Biochemist: The target is an HPr domain-containing protein from Oscillospiraceae.

Target sequence: MTVVRKFRSAEELRCLRRMACSVPEEVMLRETEGDVLADAKSLIGLFALDYSRPVCIVTDSQELLSQLDYLDEEARCASF

Starting antibody Fv: VH: EVQLLESGGGLVQPGGSLRLSCAASGFTFSKTAMNWVRQAPGKGLEWVSSISPSGSSTYYADSVKGRFTISRDNSKNTLYLQMNSLRAEDTAVYYCAGIDYEYGKLVWGQGTTVTVSS VL: DIQMTQSPSSLSASVGDRVTITCRSSQRISINLNWYQQKPGKAPKLLIFVVDILESGVPSRFRGSGSETDFTLTISGLQPEDSATYYCQQKRDGVRTFGGGTKVEIK

Computed backbone of the complex, before any changes:
């Protein structure tokens, strides 16, 4: 299962890592064009990718995939 | 256990050429993007060039475009920098650096010195 | 190319002081903003990556913050071993740029 997502802040990456650490399945990040791969559960692994472009989230975790839908624009803009 | 060892530095005249090598060990080199970073005596760090894990993408600082070529040989775990048309401004310690994909750890070499002087 | 303006270029502070170093980019950058520490005669050492994540073994007195164009490294409770030059570094679209460096000296 692959979801493409743009990360706009370090907070979004920390959220993803917390979610990834809460599920037993592997959660990987991959650049959409290229061959760099990182473990989303690893802090230093997040260093490996270029976040100026959207990245692929690769996982079989249905729980994580459903949580990603809630982390979209709505969650970040909930100040209203 | 993770090591990067640069070599090929030396004294060269302006307009000359050198080829730097960086031997990697202790990590999966073929999955790691690699970089050259230099530091002139008494000056700050300057990024020079980067290469993707497969070698399909290369990037250069404006100061070296057209003169330097980054390459890699994944079968030999070796990174290269071909430096042509050298100038006095290229005098620096040259470091190779990479992010170990498996552990996400930044690795630096000890540096090799390039001196461009008449 | 993106320029990284780092300030101050040098500072002198006492043990125990709070020190703040700033880094400003000429364009909005993503979150690939790193901080390195370099002591004389040695290779640079990664200190902080992705704005605010400490590398393994880095003391908690170091802290990163910022977003978009303005980024900060803070040392709370400066120690003698923190005497070094500090560099910020951005990565965007495969290109990296270092700031000019900040030399931190202990009084």
């Amino acid at each position: 299962m692959t979801v493409v997502r743009k990360f706009r802040s370090a907070e979004e990456l920390r959220c993803l890592r917390r979610m990834a650490c809460s599920v037993p399945e592997e959660v990987m990040l991959r650049e959409t064009e290229g061959d760099v791969l990182a473990d989303a559960k690893s802090l230093i692994g997040l260093f490996a990718l270029d976040y100026s472009r959207p990245v692929c989230i690769v996982t079989d975790s249905q729980e994580l995939l459903s949580q990603l839908d809630y982390l979209d624009e709505e969650a970040r803009c909930a100040s209203f | 256990e993770v090591q990067l060892l640069e070599s090929g530095g030396g004294l060269v005249q302006p307009g000359g050429s050198l080829r730097l090598s960086c031997a990697a060990s202790g990590f999966t080199f073929s999955k790691t993007a690699m970089n050259w970073v230099r530091q002139a005596p008494g000056k700050g760090l300057e990024w020079v060039s980067s290469i993707s894990p497969s070698g399909s993408s290369t990037y250069y600082a404006d100061s070296v475009k057209g003169r330097f070529t980054i390459s890699r040989d994944n079968s030999k775990n070796t990174l290269y920098l071909q430096m042509n048309s050298l100038r006095a401004e290229d005098t620096a310690v040259y470091y190779c650096a990479g992010i170990d994909y498996e552990y996400g750890k930044l690795v630096w070499g000890q540096g090799t010195t390039v001196t461009v002087s008449s | 190319d993106i320029q990284m303006t780092q300030s101050p270029s040098s500072l002198s502070a006492s043990v125990g002081d709070r020190v703040t170093i700033t880094c400003r980019s000429s364009q909005r950058i993503s979150i690939n903003l790193n901080w390195y520490q370099q002591k004389p005669g040695k290779a640079p050492k990664l200190l902080i990556f992705v704005v605010d994540i400490l590398e393994s073994g880095v003391p908690s007195r170091f802290r990163g913050s910022g977003s978009e164009t303005d980024f900060t490294l803070t040392i709370s409770g400066l120690q003698p071993e923190d005497s070094a030059t500090y560099y910020c570094q951005q990565k965007r679209d495969g290109v990296r740029t270092f700031g000019g460096g900040t030399k931190v000296e202990i009084k």

The structures and binding effects here are model predictions, and experiments might show something different.

The first step is H:K105Q/L:D93N, with H: and L: marking the sequentially numbered heavy and light chains, and target residues unprefixed. H:K105 grazes I44. L:D93 hydrogen-bonds to D50 and S52 and forms a salt bridge with R53, but sits near the negative charge of D50. What happens?

Structural biologist: It is a predicted loss, so the starting design remains our reference, the best design so far. The variant has no reliable placement on the target, and this pair alone cannot tell us which substitution is responsible.

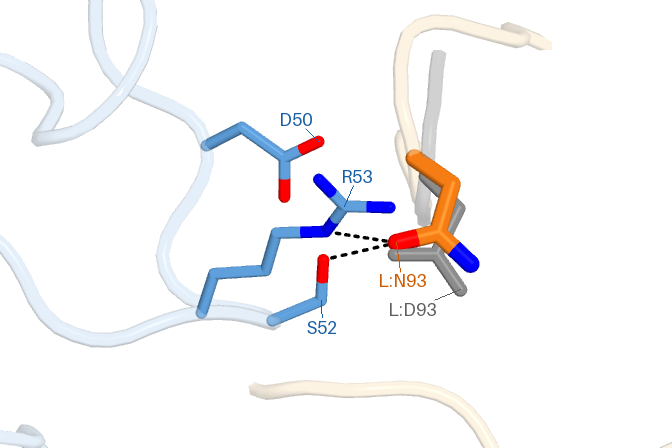
L:D93N beside D50, S52 and R53, with the old side chain gray, the new one orange and target residues blue. Throughout, dashed lines are the polar contacts of just the one model drawn; the text follows the consensus of the predictions, so the two can differ.

Biochemist: What about H:K105Q alone, at that glancing CDR-H3 contact with I44?

Structural biologist: Predicted binding is about the same, and the reference stays. Glutamine also just brushes I44, suggesting that the charge matters little here and that the previous loss involved L:D93N.

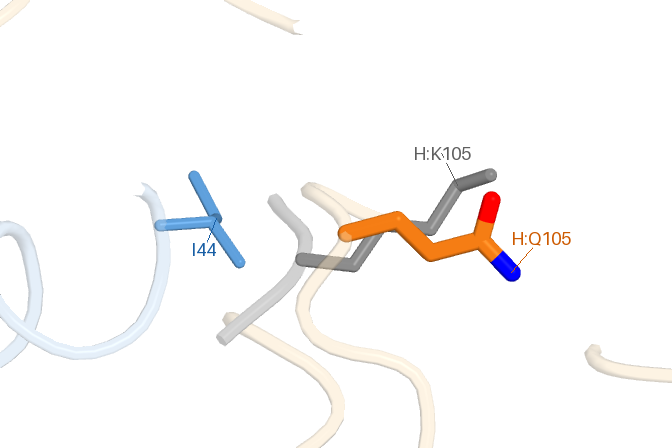
H:K105Q beside target I44.

Biochemist: Next is H:K105Q/L:I53F. In CDR-L2, L:I53 rests against L43.

Structural biologist: The modelled interface improves, and this becomes the reference. Phenylalanine reaches A10, L13, R14 and L46 as well as L43, all helical residues. Since H:K105Q alone changes little, the gain probably comes from the larger ring covering this mostly nonpolar patch.

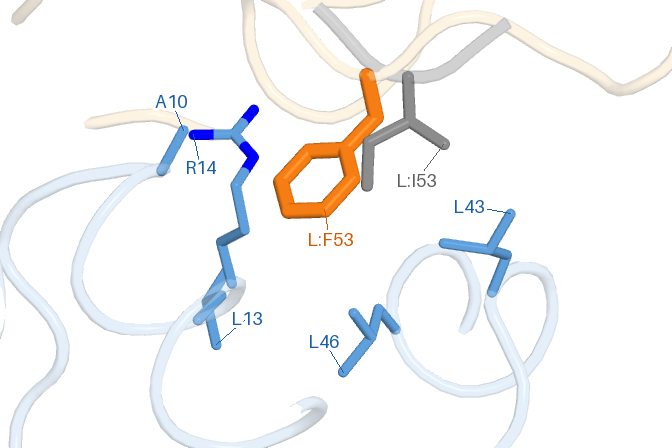
L:I53F with target A10, L13, R14, L43 and L46.

Biochemist: The framework residue L:F49 lies against L43 and F47. How does L:F49K fare?

Structural biologist: It gives a large predicted loss, with no dependable bound structure. Lysine likely puts a charge where the target's hydrophobic side chains cannot compensate for the water it loses. L:F49 stays.

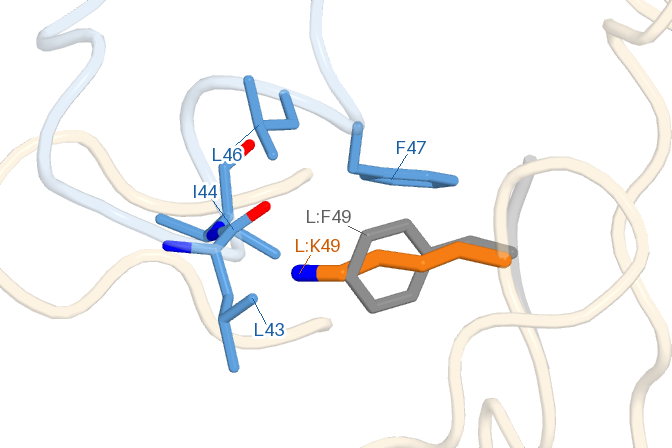
L:F49K laid onto the earlier design's pose, with target L43, I44, L46 and F47.

Biochemist: And H:P53A/L:D93Q? In the reference, H:P53 skims D35 and V36, while L:D93 has its backbone hydrogen bond to D50 and salt bridge to R53.

Structural biologist: The pair is predicted to impair binding severely and is dropped. No clear binding arrangement emerges. Alanine may loosen CDR-H2, or glutamine may be too long for its site, but the effects cannot be separated.

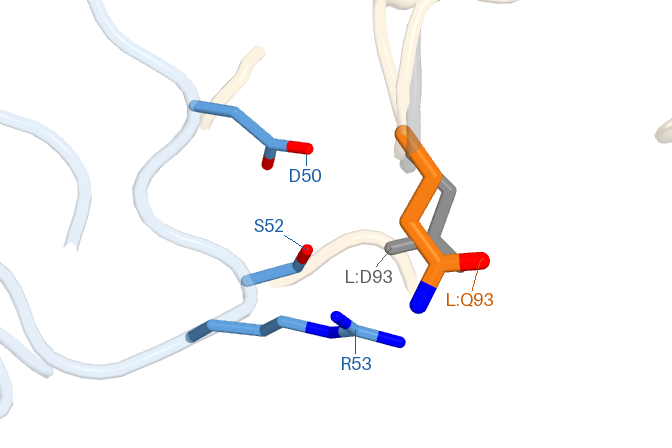
L:D93Q near target D50, S52 and R53.

Biochemist: H:Y59F/L:D93N changes that same aspartate near D50 and R53, plus a CDR-H2 tyrosine with no consistent target contact. What follows?

Structural biologist: A predicted gain, and both substitutions enter the reference. L:N93 hydrogen-bonds to D50 through the backbone and also to S52, while H:F59 has no lasting contact. Removing repulsion from D50 may outweigh losing the salt bridge. The contrast with the first step suggests that this depends on the background, which now includes L:F53 and H:F59.

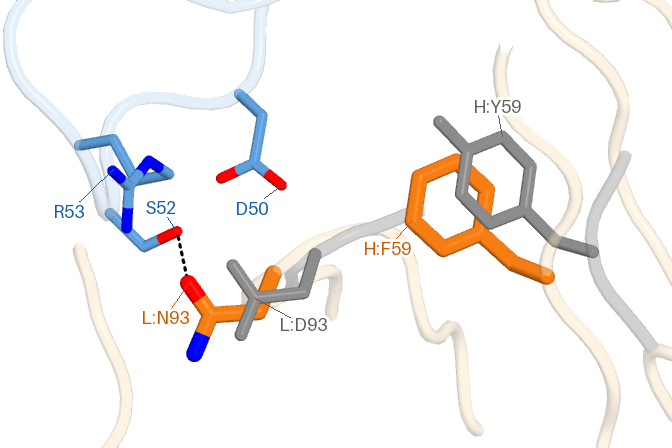
L:D93N and H:Y59F, with target D50, S52 and R53.

Biochemist: What does L:F53L do where the ring covers A10, L13, R14, L43 and L46?

Structural biologist: The modelled interaction gets much weaker, and the antibody cannot be placed with confidence. Leucine is hydrophobic too, so the ring's breadth and flat shape probably matter, consistent with its advantage over isoleucine. L:F53 is retained.

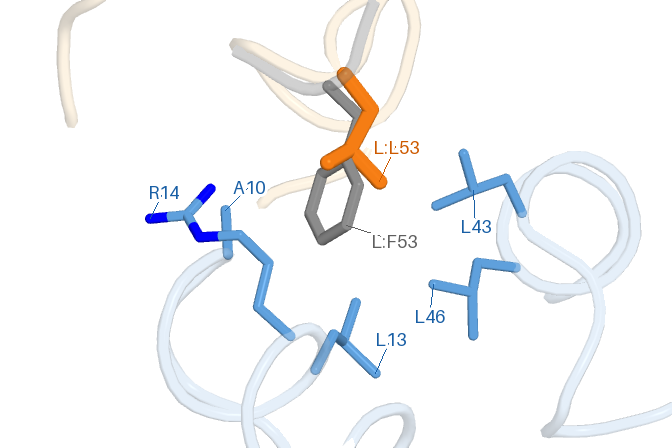
L:F53L with target A10, L13, R14, L43 and L46.

Biochemist: L:N93D restores the aspartate where asparagine bonds to D50 and S52. How does that compare?

Structural biologist: It is computed to be unfavorable, so L:N93 stays. The R53 salt bridge returns, but so does the like charge beside D50, and the S52 bonds disappear. L:F49 also loses L46, and L:V50 loses L13. This isolates the benefit of asparagine in this background, plausibly hydrogen bonding without repulsion.

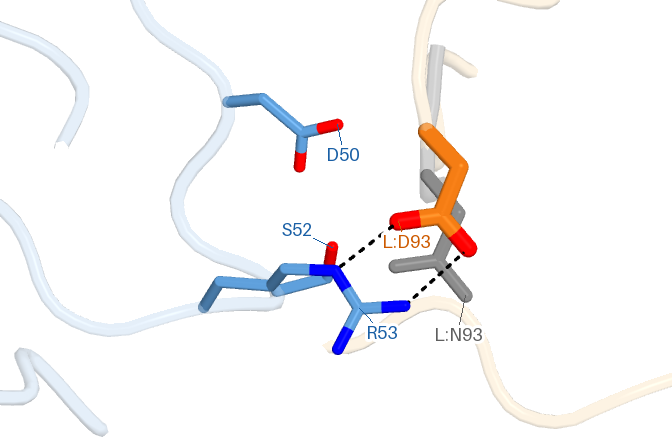
L:N93D beside target D50, S52 and R53.

Biochemist: In CDR-L2, L:E55 only grazes I44. What about L:E55A?

Structural biologist: That is predicted to improve binding and joins the reference. Alanine makes no persistent target contact, though L:I31 now reaches F7. Removing a carboxylate beside a hydrophobic residue may lower the cost of shedding water.

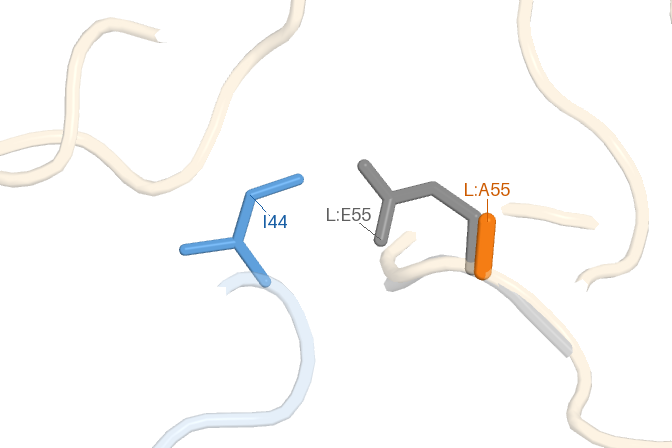
L:E55A beside target I44.

Biochemist: Next comes H:S56Y/H:Y101V. H:S56 lightly contacts D35, and H:Y101 in CDR-H3 sits against A48.

Structural biologist: The modelled interface deteriorates, so neither is kept. H:Y56 finds no stable contact, and H:V101 only brushes L37 and A48. Lost aromatic packing is a plausible cause, although either substitution could contribute.

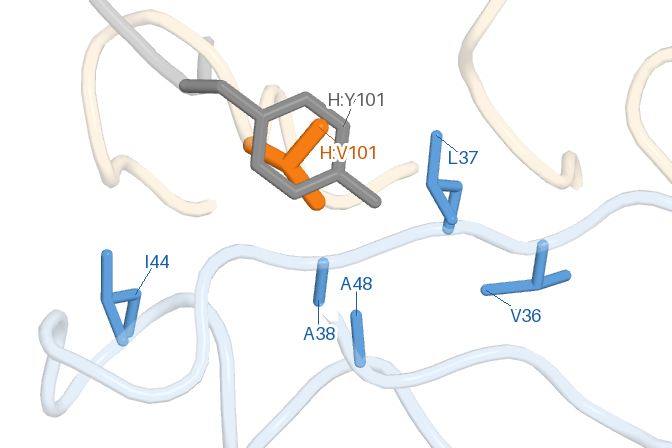
H:Y101V with target V36, L37, A38, I44 and A48.

Biochemist: L:V95 in CDR-L3 has no regular contact with the target. How does L:V95L turn out?

Structural biologist: It is a predicted loss, and valine stays. Leucine makes no regular contact either, while L:I31 loses F7 and L:V50 loses L13 and Y51. The effect appears indirect, and the local contacts do not explain it.

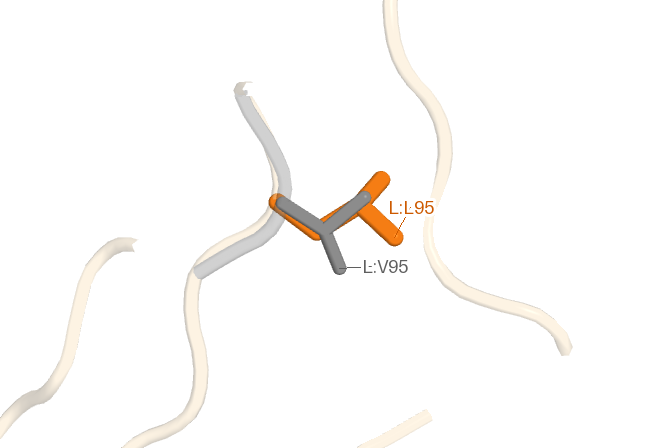
L:V95L, with no target residue close enough to be drawn.

Biochemist: L:F49 now contacts L43, L46 and F47. What happens with L:F49Y?

Structural biologist: It is computed to be strongly unfavorable, leaving no trustworthy bound arrangement. The added hydroxyl may crowd the site or be buried without a partner. Together with the lysine result, this suggests a snug nonpolar environment. The reference keeps phenylalanine.

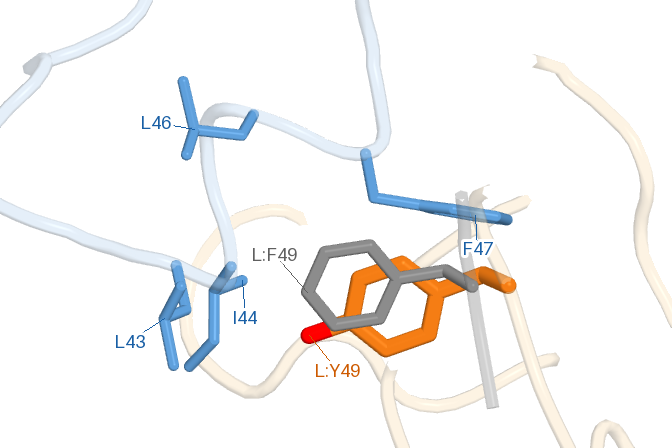
L:F49Y with target L43, I44, L46 and F47.

Biochemist: And H:A33E, at a CDR-H1 alanine without a sustained target contact?

Structural biologist: The modelled interaction gets stronger, making this the reference. Glutamate only just reaches A48, and L:F53 loses its packing against L43. These contacts offer no clear explanation for the gain.

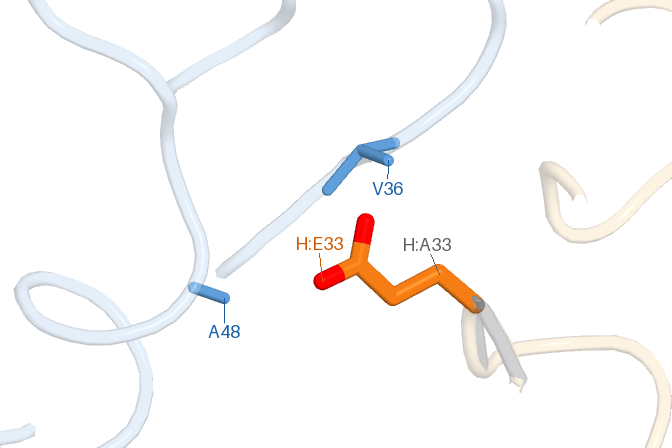
H:A33E near target V36 and A48.

Biochemist: H:P53 now rests against D35 and V36 in a target loop. What does H:P53F do?

Structural biologist: It is predicted to impair binding, so proline stays. Phenylalanine keeps both contacts and adds a backbone hydrogen bond to D35. Elsewhere, L:F53 regains L43, but L:S30 loses its bond to the S52 backbone. Proline's constraint on CDR-H2 may be worth more than the added contacts.

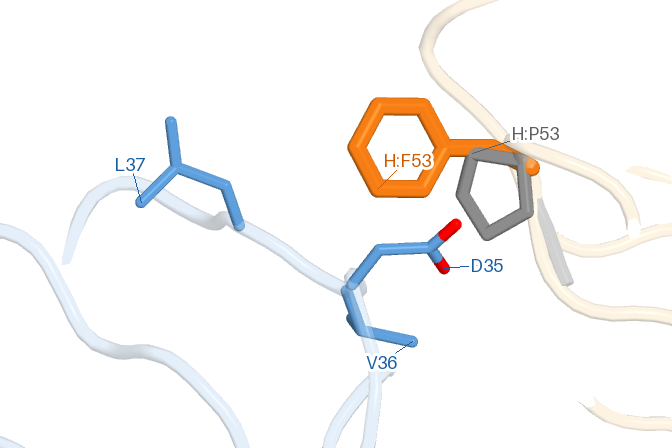
H:P53F with target D35, V36 and L37.

Biochemist: How about L:N32S/L:G94L? L:N32 in CDR-L1 hydrogen-bonds to the backbone of L49 and Y51, and L:G94 in CDR-L3 makes a backbone bond to D50.

Structural biologist: The predicted loss is large, with no convincing placement, and both are discarded. Serine may be too short to reach the target's backbone, and leucine may not fit where glycine does. Either or both could be responsible.

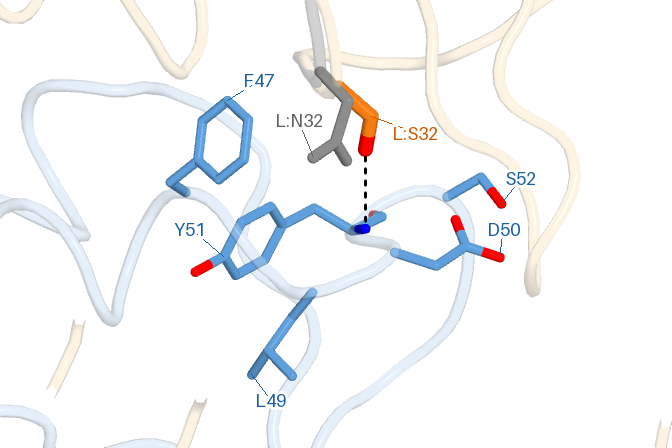
L:N32S with target F47, L49, D50, Y51 and S52.

Biochemist: L:R92Q/L:R96K changes CDR-L3, where L:R92 skims D50 and S52 and L:R96 has no consistent contact. What is the result?

Structural biologist: Predicted binding is essentially unchanged, and the reference stands. L:Q92 settles against S52, while L:K96 remains unengaged. L:S30 loses its S52 backbone bond and L:I31 loses R8, so the changes may offset each other.

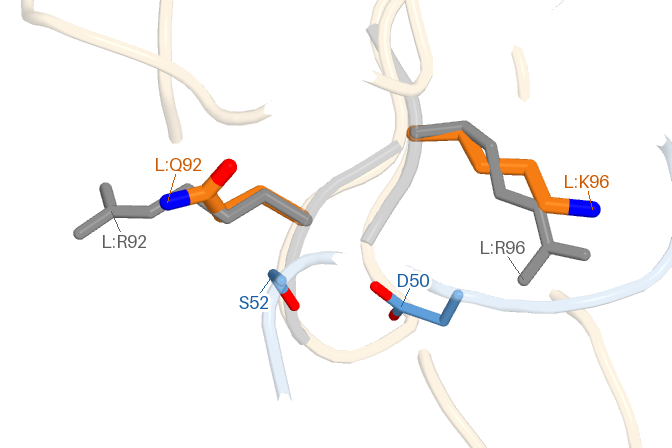
L:R92Q and L:R96K, with target D50 and S52.

Biochemist: What about H:E33L/L:D52Y? H:E33 grazes A48, and L:D52 in CDR-L2 forms a salt bridge with R14.

Structural biologist: The modelled interface deteriorates sharply, and neither carries forward. H:L33 brushes V36, while L:Y52 lies against A10 with the salt bridge gone. L:I31 loses F7 and R8, and L:F49 loses L46. The broken charge pair is a likely contributor, but the favorable H:E33 is removed too.

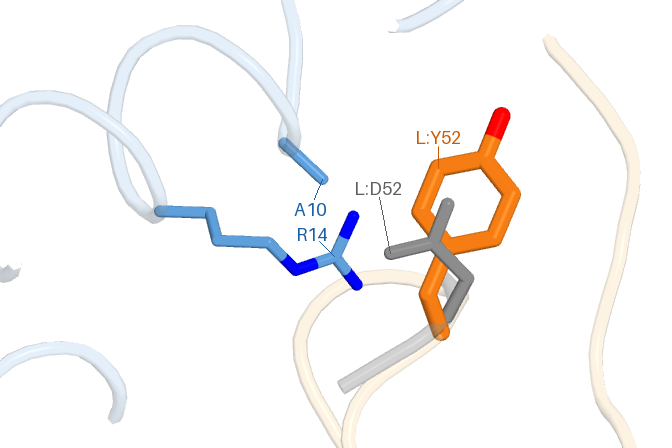
L:D52Y beside target A10 and R14.

Biochemist: In CDR-H2, H:P53 contacts D35 and V36, and H:S54 hydrogen-bonds to D35. How does H:P53A/H:S54T fare?

Structural biologist: The modelled interaction gets weaker, leaving the reference unchanged. Threonine preserves the hydrogen bonds and adds packing against D35, but alanine scarcely reaches D35 and V36, and L:I31 loses R8 and L13. This fits a preference for proline, without isolating it.

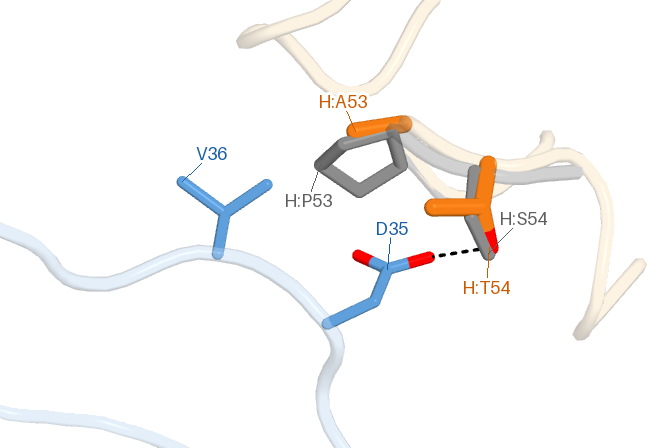
H:P53A and H:S54T beside target D35 and V36.

Biochemist: Which design is best overall?

Structural biologist: The one carrying H:A33E/H:Y59F/H:K105Q and L:I53F/L:E55A/L:D93N. It shows a large predicted gain over the start, and its interface is modelled with confidence.

Its sequence is: VH: EVQLLESGGGLVQPGGSLRLSCAASGFTFSKTEMNWVRQAPGKGLEWVSSISPSGSSTFYADSVKGRFTISRDNSKNTLYLQMNSLRAEDTAVYYCAGIDYEYGQLVWGQGTTVTVSS VL: DIQMTQSPSSLSASVGDRVTITCRSSQRISINLNWYQQKPGKAPKLLIFVVDFLASGVPSRFRGSGSETDFTLTISGLQPEDSATYYCQQKRNGVRTFGGGTKVEIK

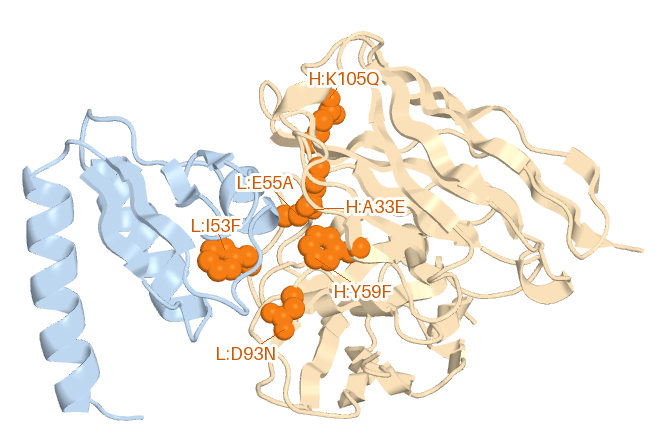
The whole final complex, with the target pale blue, the binder pale orange and side chains that differ from the start as orange spheres.

Biochemist: So what does this target want from a binder?

Structural biologist: The predictions favor nonpolar packing against its helices. L:F49 covers L43, L46 and F47, while L:F53 covers A10, L13, R14 and L46. L:I31 and L:V50 extend that surface to Y51, and H:I99, H:Y101, H:L106 and L:L46 gather around F47 and A48. Alongside, the acidic L:D52 pairs with R14.

Along the target loop from L49 to R53, they favor compact, neutral hydrogen-bonding residues at L:S30, L:N32 and L:N93, with L:G94 contributing a backbone bond. The asparagine preference at L:N93 appears to depend on the surrounding sequence. At D35 and V36, H:P53 supplies packing and H:S54 hydrogen bonds. L:A55 and H:E33 are also favored despite little direct contact, whereas H:F59 and H:Q105 have no demonstrated benefit of their own.

The predictions argue most clearly against a charge or hydroxyl at L:F49 and a smaller aliphatic side chain at L:F53. They also disfavor restoring the acid at L:N93, replacing H:P53 and putting leucine at L:V95. Changing L:N32, L:G94, L:D52 or H:Y101 looks risky too, though that evidence comes only from paired substitutions.